# Side-chain changes in an antibody against a bacterial response regulator

The target is a response regulator from Alphaproteobacteria, possibly a single domain of it: MVFGKKKRRIVRVLIVEDEPLVAFDAEHYLTEEGFTVVATTDSVGEAIGHIIAAEKPDIVLVDLGLRDGNGADVAHAACAENIPVLIVSGRDPGEIQAIGLGCLTKPYKQRDLLAAIDICEALGEGKMPKRLPPGLRLFQSAAQ

The starting binder is an antibody Fv: VH: QVQLQESGPGLVKPSQTLSLTCSFSGFSNSIKYVSFGWIRQPSGKGLEWLAYIDVYDETYYNPSLKSRLTISKDTSKNQVSLKITSVTAADTAVYFCARGVIGFFYYWGQGTLVTVSS VL: DIQMTQSTSSLSASVGDRVTITCRASQRIGNQLAWYQQKPGKAVKLLIYYASRLYSGVPSRFSGSGSGTDYTLTISSLQQEDFATYFCQQMYSTPLTFGQGTKLEIK

Here is the predicted structure of the unmutated complex.
Amino acid sequence: MVFGKKKRRIVRVLIVEDEPLVAFDAEHYLTEEGFTVVATTDSVGEAIGHIIAAEKPDIVLVDLGLRDGNGADVAHAACAENIPVLIVSGRDPGEIQAIGLGCLTKPYKQRDLLAAIDICEALGEGKMPKRLPPGLRLFQSAAQ
Amino acid sequence: QVQLQESGPGLVKPSQTLSLTCSFSGFSNSIKYVSFGWIRQPSGKGLEWLAYIDVYDETYYNPSLKSRLTISKDTSKNQVSLKITSVTAADTAVYFCARGVIGFFYYWGQGTLVTVSS
Amino acid sequence: DIQMTQSTSSLSASVGDRVTITCRASQRIGNQLAWYQQKPGKAVKLLIYYASRLYSGVPSRFSGSGSGTDYTLTISSLQQEDFATYFCQQMYSTPLTFGQGTKLEIK
């Protein structure tokens, strides 16, 4: 921590979640922790718009099972733009839908969401984490 | 920013195979998760979609050109290619490659002119 | 195949005008439509996707609307840099198809 605050490279967060209470809790918590939540949406079209924009999120938190479409489309778009993806889902996506860095299984504690984002940042710097919070699984490609 | 550059032969004789390459710069080292399309435009005419390759490497082709088309993606070279067999004068056009997402194209190359002539 | 028709091939207008460009699909496409701008010597640019969503960096004077088979692109106050050719494209099914284009010229 520098001057009492953690200095982060991941600051801008896109939340793609169709369960309102989960989305609100995540947005509120991350805002309190100093992140900028660029949008919280359950829309594939809105999410893709932020991903392909000039000013992009630093990370995408996406549930693959969205009511209006396939969250995998959002995750792939983010990967195509070199934006870290953390899947946040009630079920492990398996190998076929293991898109991005890893999956945090719902329900999760707020501190475990924060730890998962910090791990995504560390992976982007080439650092290997020593410990994972409960419910986080890193995908094989992310460990490389 | 990502930049797309089409490369092609300029001139192709009838009945030959037209080969086009789209190269990427200012992009990360992998196009694994990137969808691409090829679109052409004959002089003074509209845009015609030719082919699309999605993030799962599934390919989609304009049926009006049937089996004459092949789109491929080479992640090791950061290149996308299009081949059109048995070309005729009707294949004379400017050819564009474009980055796609869910069927629309948000990033286009400048285009390359291909003329089919004896 | 879904045919996209832009019945007006050329439209003359002055700076400051409100301009509407229309596009009709041969069947319902569920708002799966994009609008593009093409200028000579420049890359084609995306303006609108999903019929009404403004692509990032596109000026707010551009808007899209419509449903079913009938869609419009509106420029609320035409600027000098807006003189170009405009294409619609359906993204509902393959083959992906474009309208013929509407050229917007200085009056």
């Amino acid at each position: 921590m520098v001057f009492g605050k953690k200095k982060r490279r991941i600051v801008r967060v896109l939340i793609v979640e169709d369960e309102p209470l989960v989305a609100f809790d995540a947005e509120h918590y991350l805002t309190e922790e100093g992140f900028t939540v660029v949008a919280t949406t359950d829309s594939v079209g809105e999410a893709i718009g932020h991903i392909i924009a000039a000013e992009k999120p630093d990370i995408v938190l996406v549930d693959l099972g969205l009511r209006d479409g396939n969250g995998a489309d959002v995750a792939h778009a983010a990967c195509a733009e070199n934006i870290p993806v953390l899947i946040v889902s009630g079920r492990d996506p398996g190998e076929i839908q293991a898109i991005g860095l890893g999956c945090l299984t719902k329900p999760y504690k707020q501190r475990d969401l924060l730890a998962a984002i910090d791990i995504c940042e560390a992976l982007g710097e080439g650092k290997m984490p020593k410990r994972l919070p409960p419910g986080l699984r890193l995908f094989q490609s992310a460990a490389q | 920013q990502v930049q797309l550059q089409e490369s092609g032969p300029g001139l192709v004789k009838p009945s030959q195979t037209l080969s086009l390459t789209c190269s990427f710069s200012g992009f990360s080292n992998s196009i694994k998760y990137v969808s691409f399309g090829w679109i052409r435009q004959p002089s003074g005419k509209g845009l015609e979609w030719l082919a699309y390759i999605d993030v799962y490497d599934e390919t989609y082709y304009n049926p009006s050109l049937k089996s004459r088309l092949t789109i491929s993606k080479d992640t090791s070279k950061n290149q996308v290619s299009l081949k059109i067999t048995s070309v005729t004068a009707a294949d004379t056009a400017v050819y564009f490659c474009a980055r796609g997402v869910i069927g629309f194209f948000y990033y286009w190359g400048q285009g390359t002119l291909v003329t089919v002539s004896s | 195949d879904i045919q996209m028709t832009q019945s007006t091939s050329s439209l003359s207008a002055s700076v400051g005008d409100r301009v509407t460009i229309t596009c009709r699909a041969s069947q319902r496409i569920g708002n799966q439509l994009a609008w593009y701008q093409q200028k000579p010597g420049k890359a084609v640019k995306l303006l609108i996707y999903y019929a009404s969503r403004l692509y990032s960096g596109v000026p707010s004077r551009f808007s899209g609307s419509g449903s079913g088979t009938d869609y419009t692109l509106t420029i609320s106050s035409l600027q000098q840099e807006d003189f170009a050719t405009y294409f619609c494209q359906q993204m509902y099914s393959t083959p992906l198809t474009f309208g013929q284009g509407t050229k917007l010229e200085i009056k």

HC and LC mark residues of the binder's heavy and light chains, numbered sequentially along each chain instead of by an antibody scheme.

The site is mostly helical. One stretch of the target presents Gly45, Glu46, Ile48, Gly49 and Ile52, while another presents Asp73, His76, Ala77, Cys79, Ala80 and Glu81, followed by Asn82 in a loop.

Each variant is compared with the parent sequence, meaning the best design so far. All structures and outcomes here are computed predictions, and none has been measured in an experiment.

## HC Tyr106Met

HC Tyr106, in CDR-H3, lies against target Ile52 and Glu81 and hydrogen-bonds to the glutamate. The prediction for HC Tyr106Met is greatly impaired binding.

The variant has no reliably modelled complex. Methionine is hydrophobic but has neither a ring nor a hydroxyl, and either loss could matter.

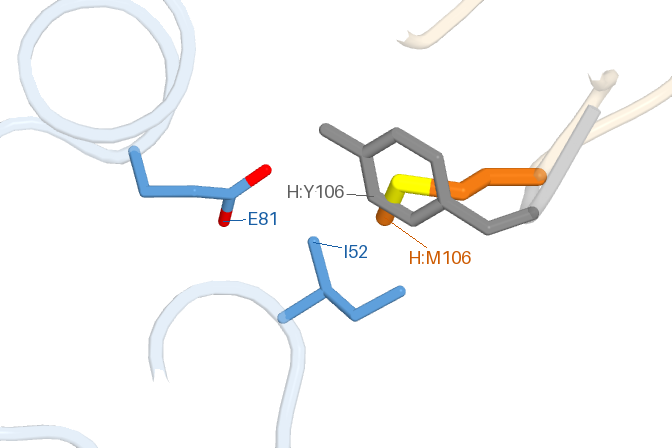
HC Tyr106Met is shown with the old side chain in gray, the new one in orange, and target Ile52 and Glu81 in blue. These views use one predicted model apiece and draw its polar contacts as dashes; the discussion ignores those that don't recur across predictions.

## HC Val55Tyr + HC Val101Ala

HC Val55, in CDR-H2, touches target His76, while HC Val101, in CDR-H3, sits against target Ile48 and Ala77. In the HC Val55Tyr + HC Val101Ala variant, predicted recognition of the target is far poorer.

The antibody cannot be placed with confidence. Tyrosine adds bulk and alanine removes hydrophobic surface, but this pair alone cannot show which is responsible.

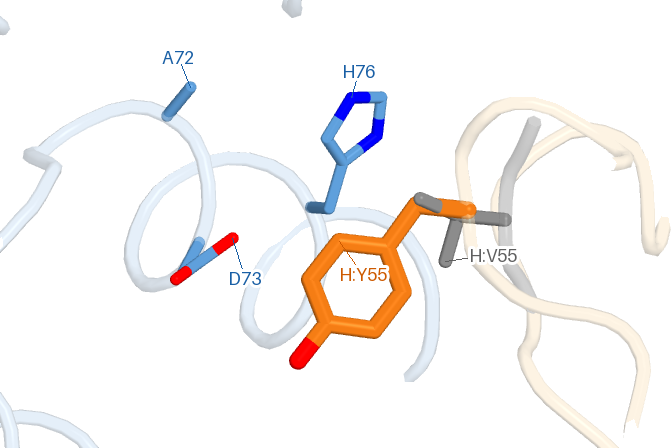
HC Val55Tyr appears beside target Ala72, Asp73 and His76.

## LC Arg53Leu

The binder is changed by LC Arg53Leu, replacing a CDR-L2 arginine that hydrogen-bonds to target Ser43 and rests against Gly45 and Glu46. What follows is a predicted enhancement of binding, and this becomes the parent sequence.

Leucine keeps only the contact with target Gly45. Glycine leaves the helix surface exposed, and a compact nonpolar side chain may cover it at less cost than a flexible, charged one.

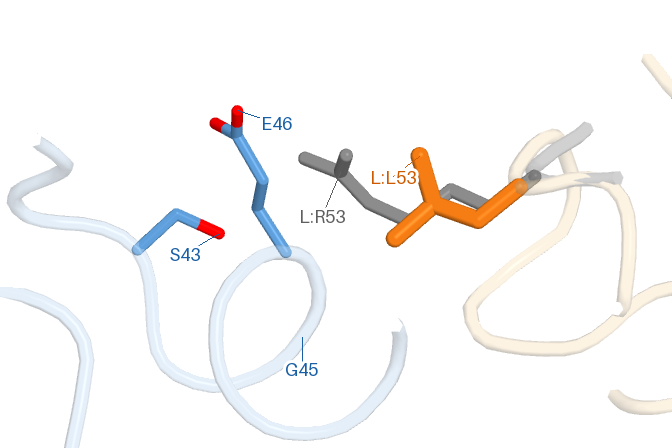
LC Arg53Leu is shown with target Ser43, Gly45 and Glu46.

## LC Tyr55Trp

LC Tyr55, also in CDR-L2, leans on target Ile52. Modelling LC Tyr55Trp gives severely impaired binding.

No dependable arrangement emerges. HC Phe104 and HC Tyr106 also gather around target Ile52, so there may be too little room for tryptophan's larger ring system.

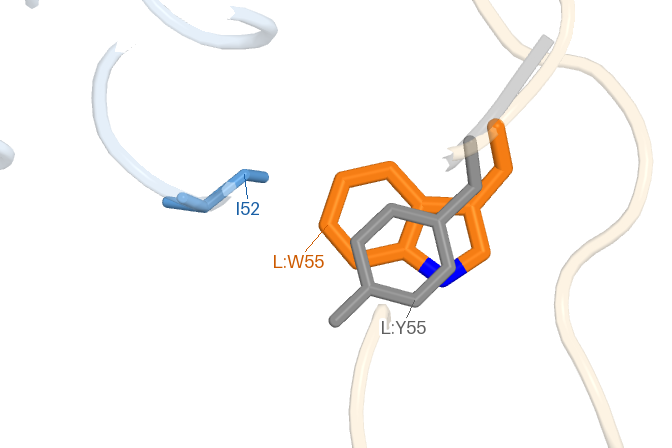
LC Tyr55Trp is drawn next to target Ile52.

## HC Tyr106Gly

HC Tyr106Gly removes the side chain that spans target Ile52 and Glu81. In this variant, recognition is expected to be much poorer.

Its position on the target is uncertain. Glycine can supply neither the packing nor the side-chain hydrogen bond, and it may also loosen CDR-H3.

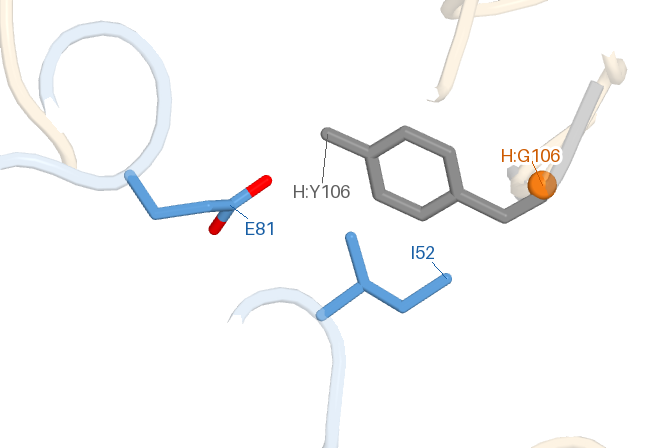
HC Tyr106Gly is overlaid on the parent sequence's pose, near target Ile52 and Glu81.

## HC Arg99Phe

The change HC Arg99Phe replaces a CDR-H3 arginine that forms a salt bridge with target Glu81 and a hydrogen bond to the backbone of Ala80. The computed result is a large impairment of binding.

The model settles on no convincing complex. Phenylalanine has no charge and no hydrogen-bond donor in its side chain, so it probably leaves the target's carboxylate and backbone poorly partnered.

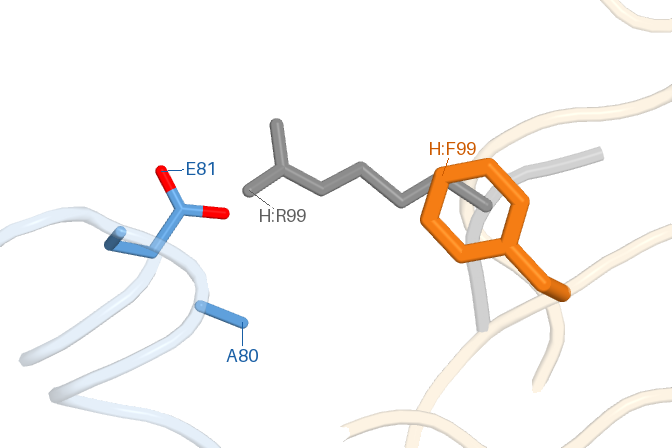
HC Arg99Phe is shown with target Ala80 and Glu81.

## LC Tyr49Arg + LC Tyr55Arg

LC Tyr49, a framework residue, covers target Gly45 and hydrogen-bonds to the backbone of Gly49, while LC Tyr55 meets target Ile52. For LC Tyr49Arg + LC Tyr55Arg, the model returns greatly impaired binding.

The new contacts cannot be read reliably. Placing positive charges over a largely nonpolar surface is plausibly costly, though the effects of the changes cannot be separated.

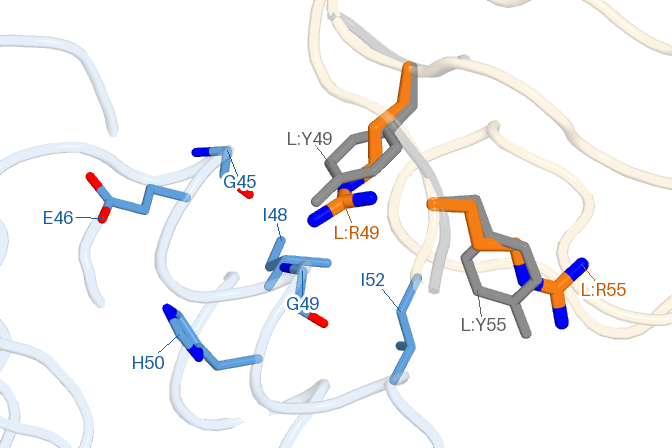
LC Tyr49Arg + LC Tyr55Arg is overlaid on the parent sequence's pose, with target Gly45, Glu46, Ile48, Gly49, His50 and Ile52.

## HC Asn29Gly + HC Ile102Thr

HC Asn29, in CDR-H1, contacts target Asn82, and HC Ile102, in CDR-H3, contacts target Ile48 and Asp73. In the HC Asn29Gly + HC Ile102Thr variant, predicted recognition is better, and both changes join LC Leu53 in the parent sequence.

HC Gly29 only grazes target Asn82, and HC Thr102 keeps target Asp73 but gives up Ile48. These reduced contacts do not explain the gain. Threonine may be a more comfortable neighbor for aspartate, or glycine may relax CDR-H1, but neither change can be credited alone.

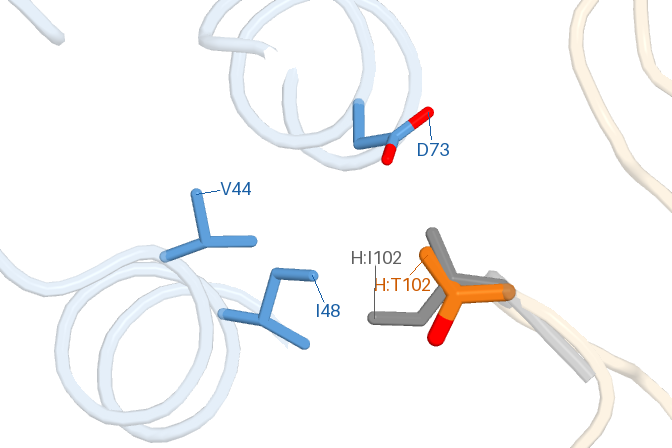
HC Ile102Thr appears with target Val44, Ile48 and Asp73.

## LC Leu53Asp

The binder is changed by LC Leu53Asp, where leucine covers target Gly45. What follows in the model is impaired binding, so leucine stays.

Aspartate hardly reaches target Gly45, and elsewhere HC Tyr33 loses a contact with target Ala80. The carboxylate probably makes a poor cover for this surface and may be repelled by nearby target Glu46.

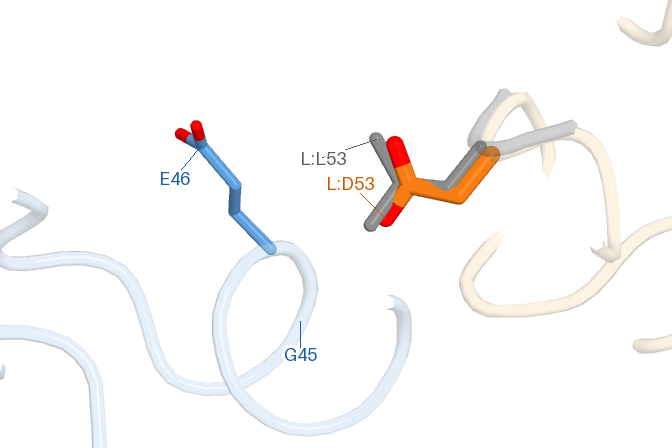
LC Leu53Asp is shown beside target Gly45 and Glu46.

## HC Val34Tyr

HC Val34, in CDR-H1, rests on target Ala80. The prediction for HC Val34Tyr is sharply weakened binding.

No trustworthy bound structure results. Valine against alanine suggests a close fit, which a much longer aromatic side chain could push apart.

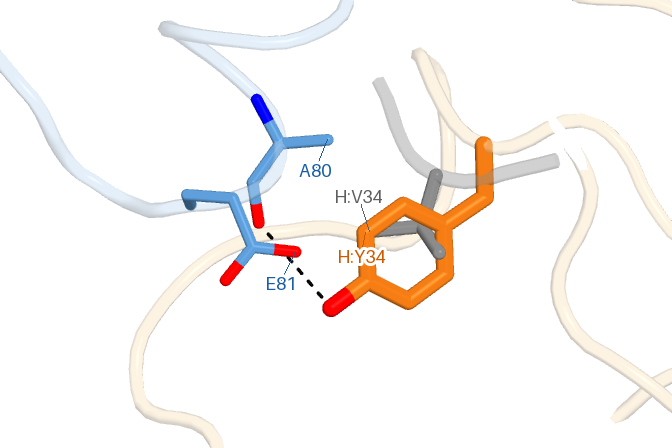
HC Val34Tyr is drawn with target Ala80 and Glu81.

## HC Tyr106Phe + LC Leu53Tyr

HC Tyr106 touches target Ile52 and hydrogen-bonds to Glu81, while LC Leu53 lies over target Gly45. In the HC Tyr106Phe + LC Leu53Tyr variant, computed recognition is poorer, and neither change is kept.

HC Phe106 still meets target Ile52 but has no hydroxyl for Glu81. LC Tyr53 hydrogen-bonds to target Ser43 and touches Gly45 and Glu46, much as the original arginine does. The cost could come from the lost hydrogen bond, from replacing leucine, or from both.

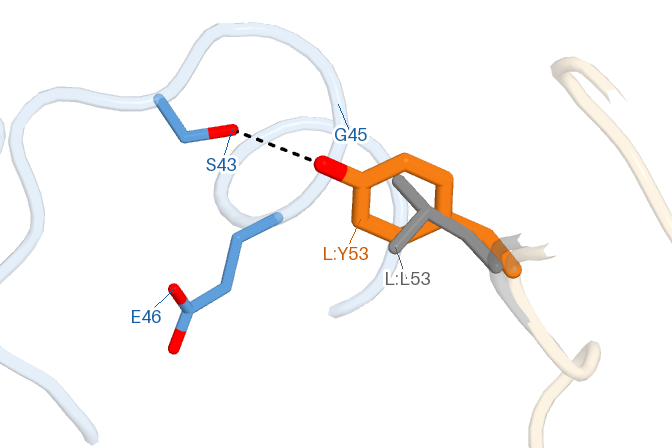
LC Leu53Tyr appears with target Ser43, Gly45 and Glu46.

## HC Phe104Tyr

The change HC Phe104Tyr adds a hydroxyl to a CDR-H3 ring that presses against target Ile52. The expected consequence is a large loss of binding.

The modelled complex is too uncertain to show why. One possibility is that the ring sits in a snug, nonpolar space, where a hydroxyl would clash or be buried without a partner.

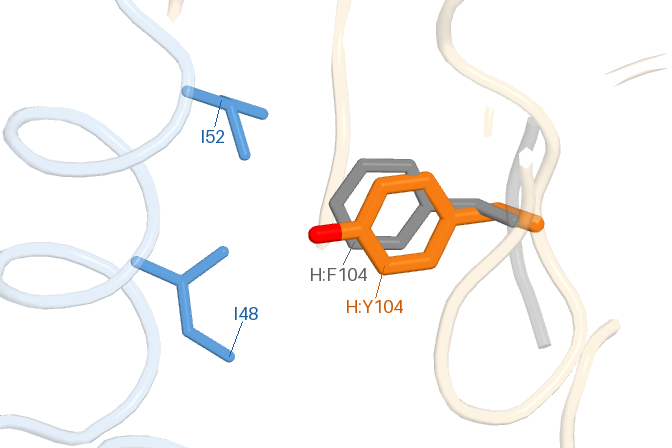
HC Phe104Tyr is overlaid on the parent sequence's pose, beside target Ile48 and Ile52.

## HC Arg99Ser + LC Leu53Phe

HC Arg99 engages target Glu81 and the Ala80 backbone, and LC Leu53 contacts target Gly45. Modelling HC Arg99Ser + LC Leu53Phe gives strongly impaired binding.

The antibody has no well-defined placement. Serine is short and uncharged, so losing the salt bridge is a likely cause, consistent with HC Arg99Phe. A contribution from LC Phe53 cannot be excluded.

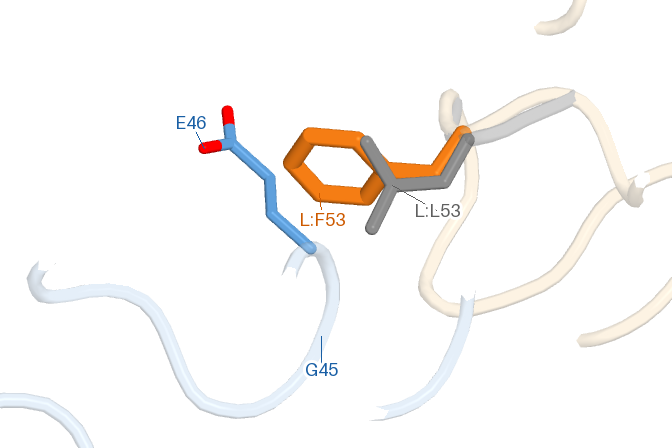
LC Leu53Phe is overlaid on the parent sequence's pose, near target Gly45 and Glu46.

## HC Tyr106Ile

HC Tyr106Ile puts a branched aliphatic side chain where tyrosine links target Ile52 and Glu81. In this variant, recognition is predicted to be poorer.

Isoleucine maintains contact with target Ile52, but the hydrogen bond to Glu81 disappears, as does the one from HC Arg99 to the target Ala80 backbone. Together with the other replacements here, this suggests that hydrophobic contact is only part of tyrosine's job. It may also steady the neighboring polar interactions.

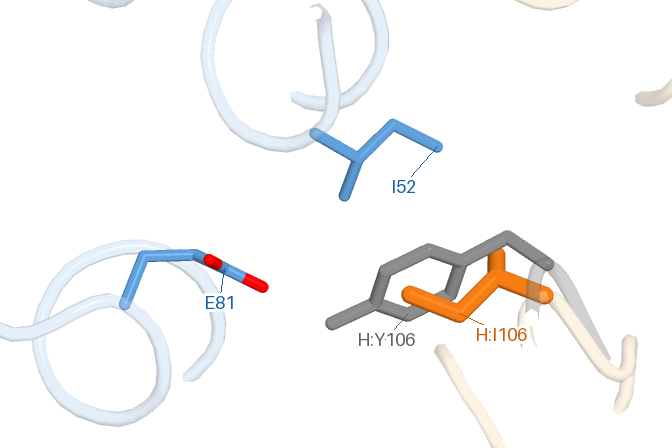
HC Tyr106Ile is shown with target Ile52 and Glu81.

## LC Tyr49Gln

The binder is changed by LC Tyr49Gln, at a tyrosine that now lies across target Gly45 and Gly49 and hydrogen-bonds to their backbone. What follows is a major impairment of predicted binding.

No credible complex is found. Glutamine can form hydrogen bonds, but it lacks the broad, rigid ring that probably lets tyrosine sit closely against these glycines.

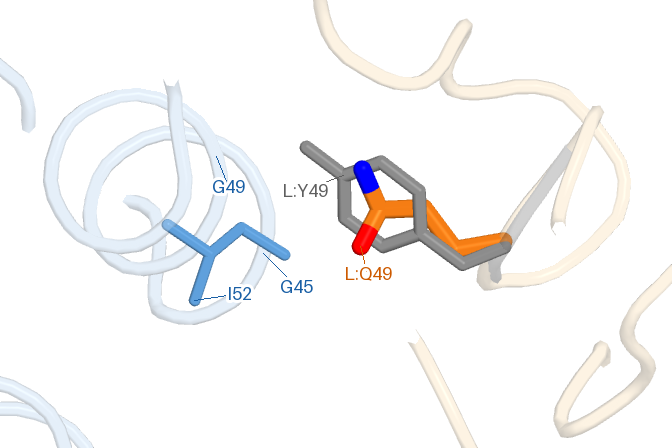
LC Tyr49Gln is overlaid on the parent sequence's pose, with target Gly45, Gly49 and Ile52.

## HC Val55Tyr

HC Val55 touches target His76, and here it is replaced on its own. The prediction for HC Val55Tyr is improved binding, and the change is carried forward.

Tyrosine contacts the same histidine, perhaps offering its ring a broader surface than valine can. This points to HC Val101Ala as the likelier problem in the earlier pair, although the parent sequence has also changed in between.

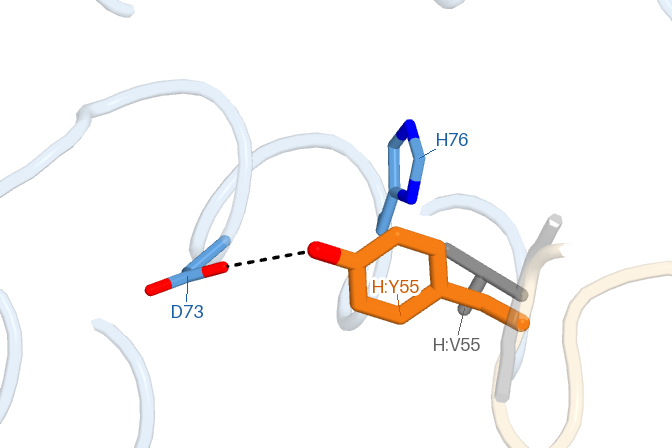
HC Val55Tyr is drawn beside target Asp73 and His76.

## The resulting design

The best design combines HC Asn29Gly + HC Val55Tyr + HC Ile102Thr + LC Arg53Leu: VH: QVQLQESGPGLVKPSQTLSLTCSFSGFSGSIKYVSFGWIRQPSGKGLEWLAYIDYYDETYYNPSLKSRLTISKDTSKNQVSLKITSVTAADTAVYFCARGVTGFFYYWGQGTLVTVSS VL: DIQMTQSTSSLSASVGDRVTITCRASQRIGNQLAWYQQKPGKAVKLLIYYASLLYSGVPSRFSGSGSGTDYTLTISSLQQEDFATYFCQQMYSTPLTFGQGTKLEIK

It is predicted to be a far better binder than the starting antibody, with moderate confidence in the modelled interface.

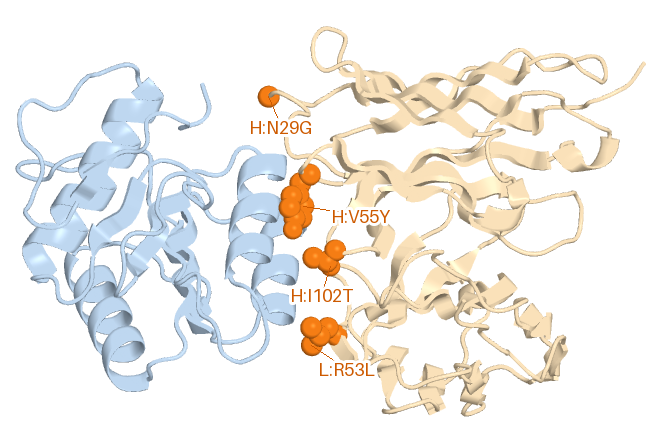
The whole complex shows the target in pale blue and the binder in pale orange, with side chains that differ from the start as orange spheres.

## What this target wants from a binder

The predictions favor aromatic rings along the target's glycine-bearing helix: LC Tyr49 over Gly45 and Gly49, and HC Phe104, HC Tyr106 and LC Tyr55 around Ile52. At target Glu81 they favor polar partners, namely the positive charge of HC Arg99 and the hydroxyl of HC Tyr106.

Around that core, they prefer nonpolar leucine at LC 53, tyrosine at HC 55 against target His76, and a small valine at HC 34 against target Ala80. HC Val101 is probably worth keeping, while HC Gly29 and HC Thr102 are supported only as a pair.

The models argue against extra bulk at HC 34 or LC 55, a hydroxyl on HC Phe104, a negative charge at LC 53, and giving up LC Tyr49 or either partner of target Glu81.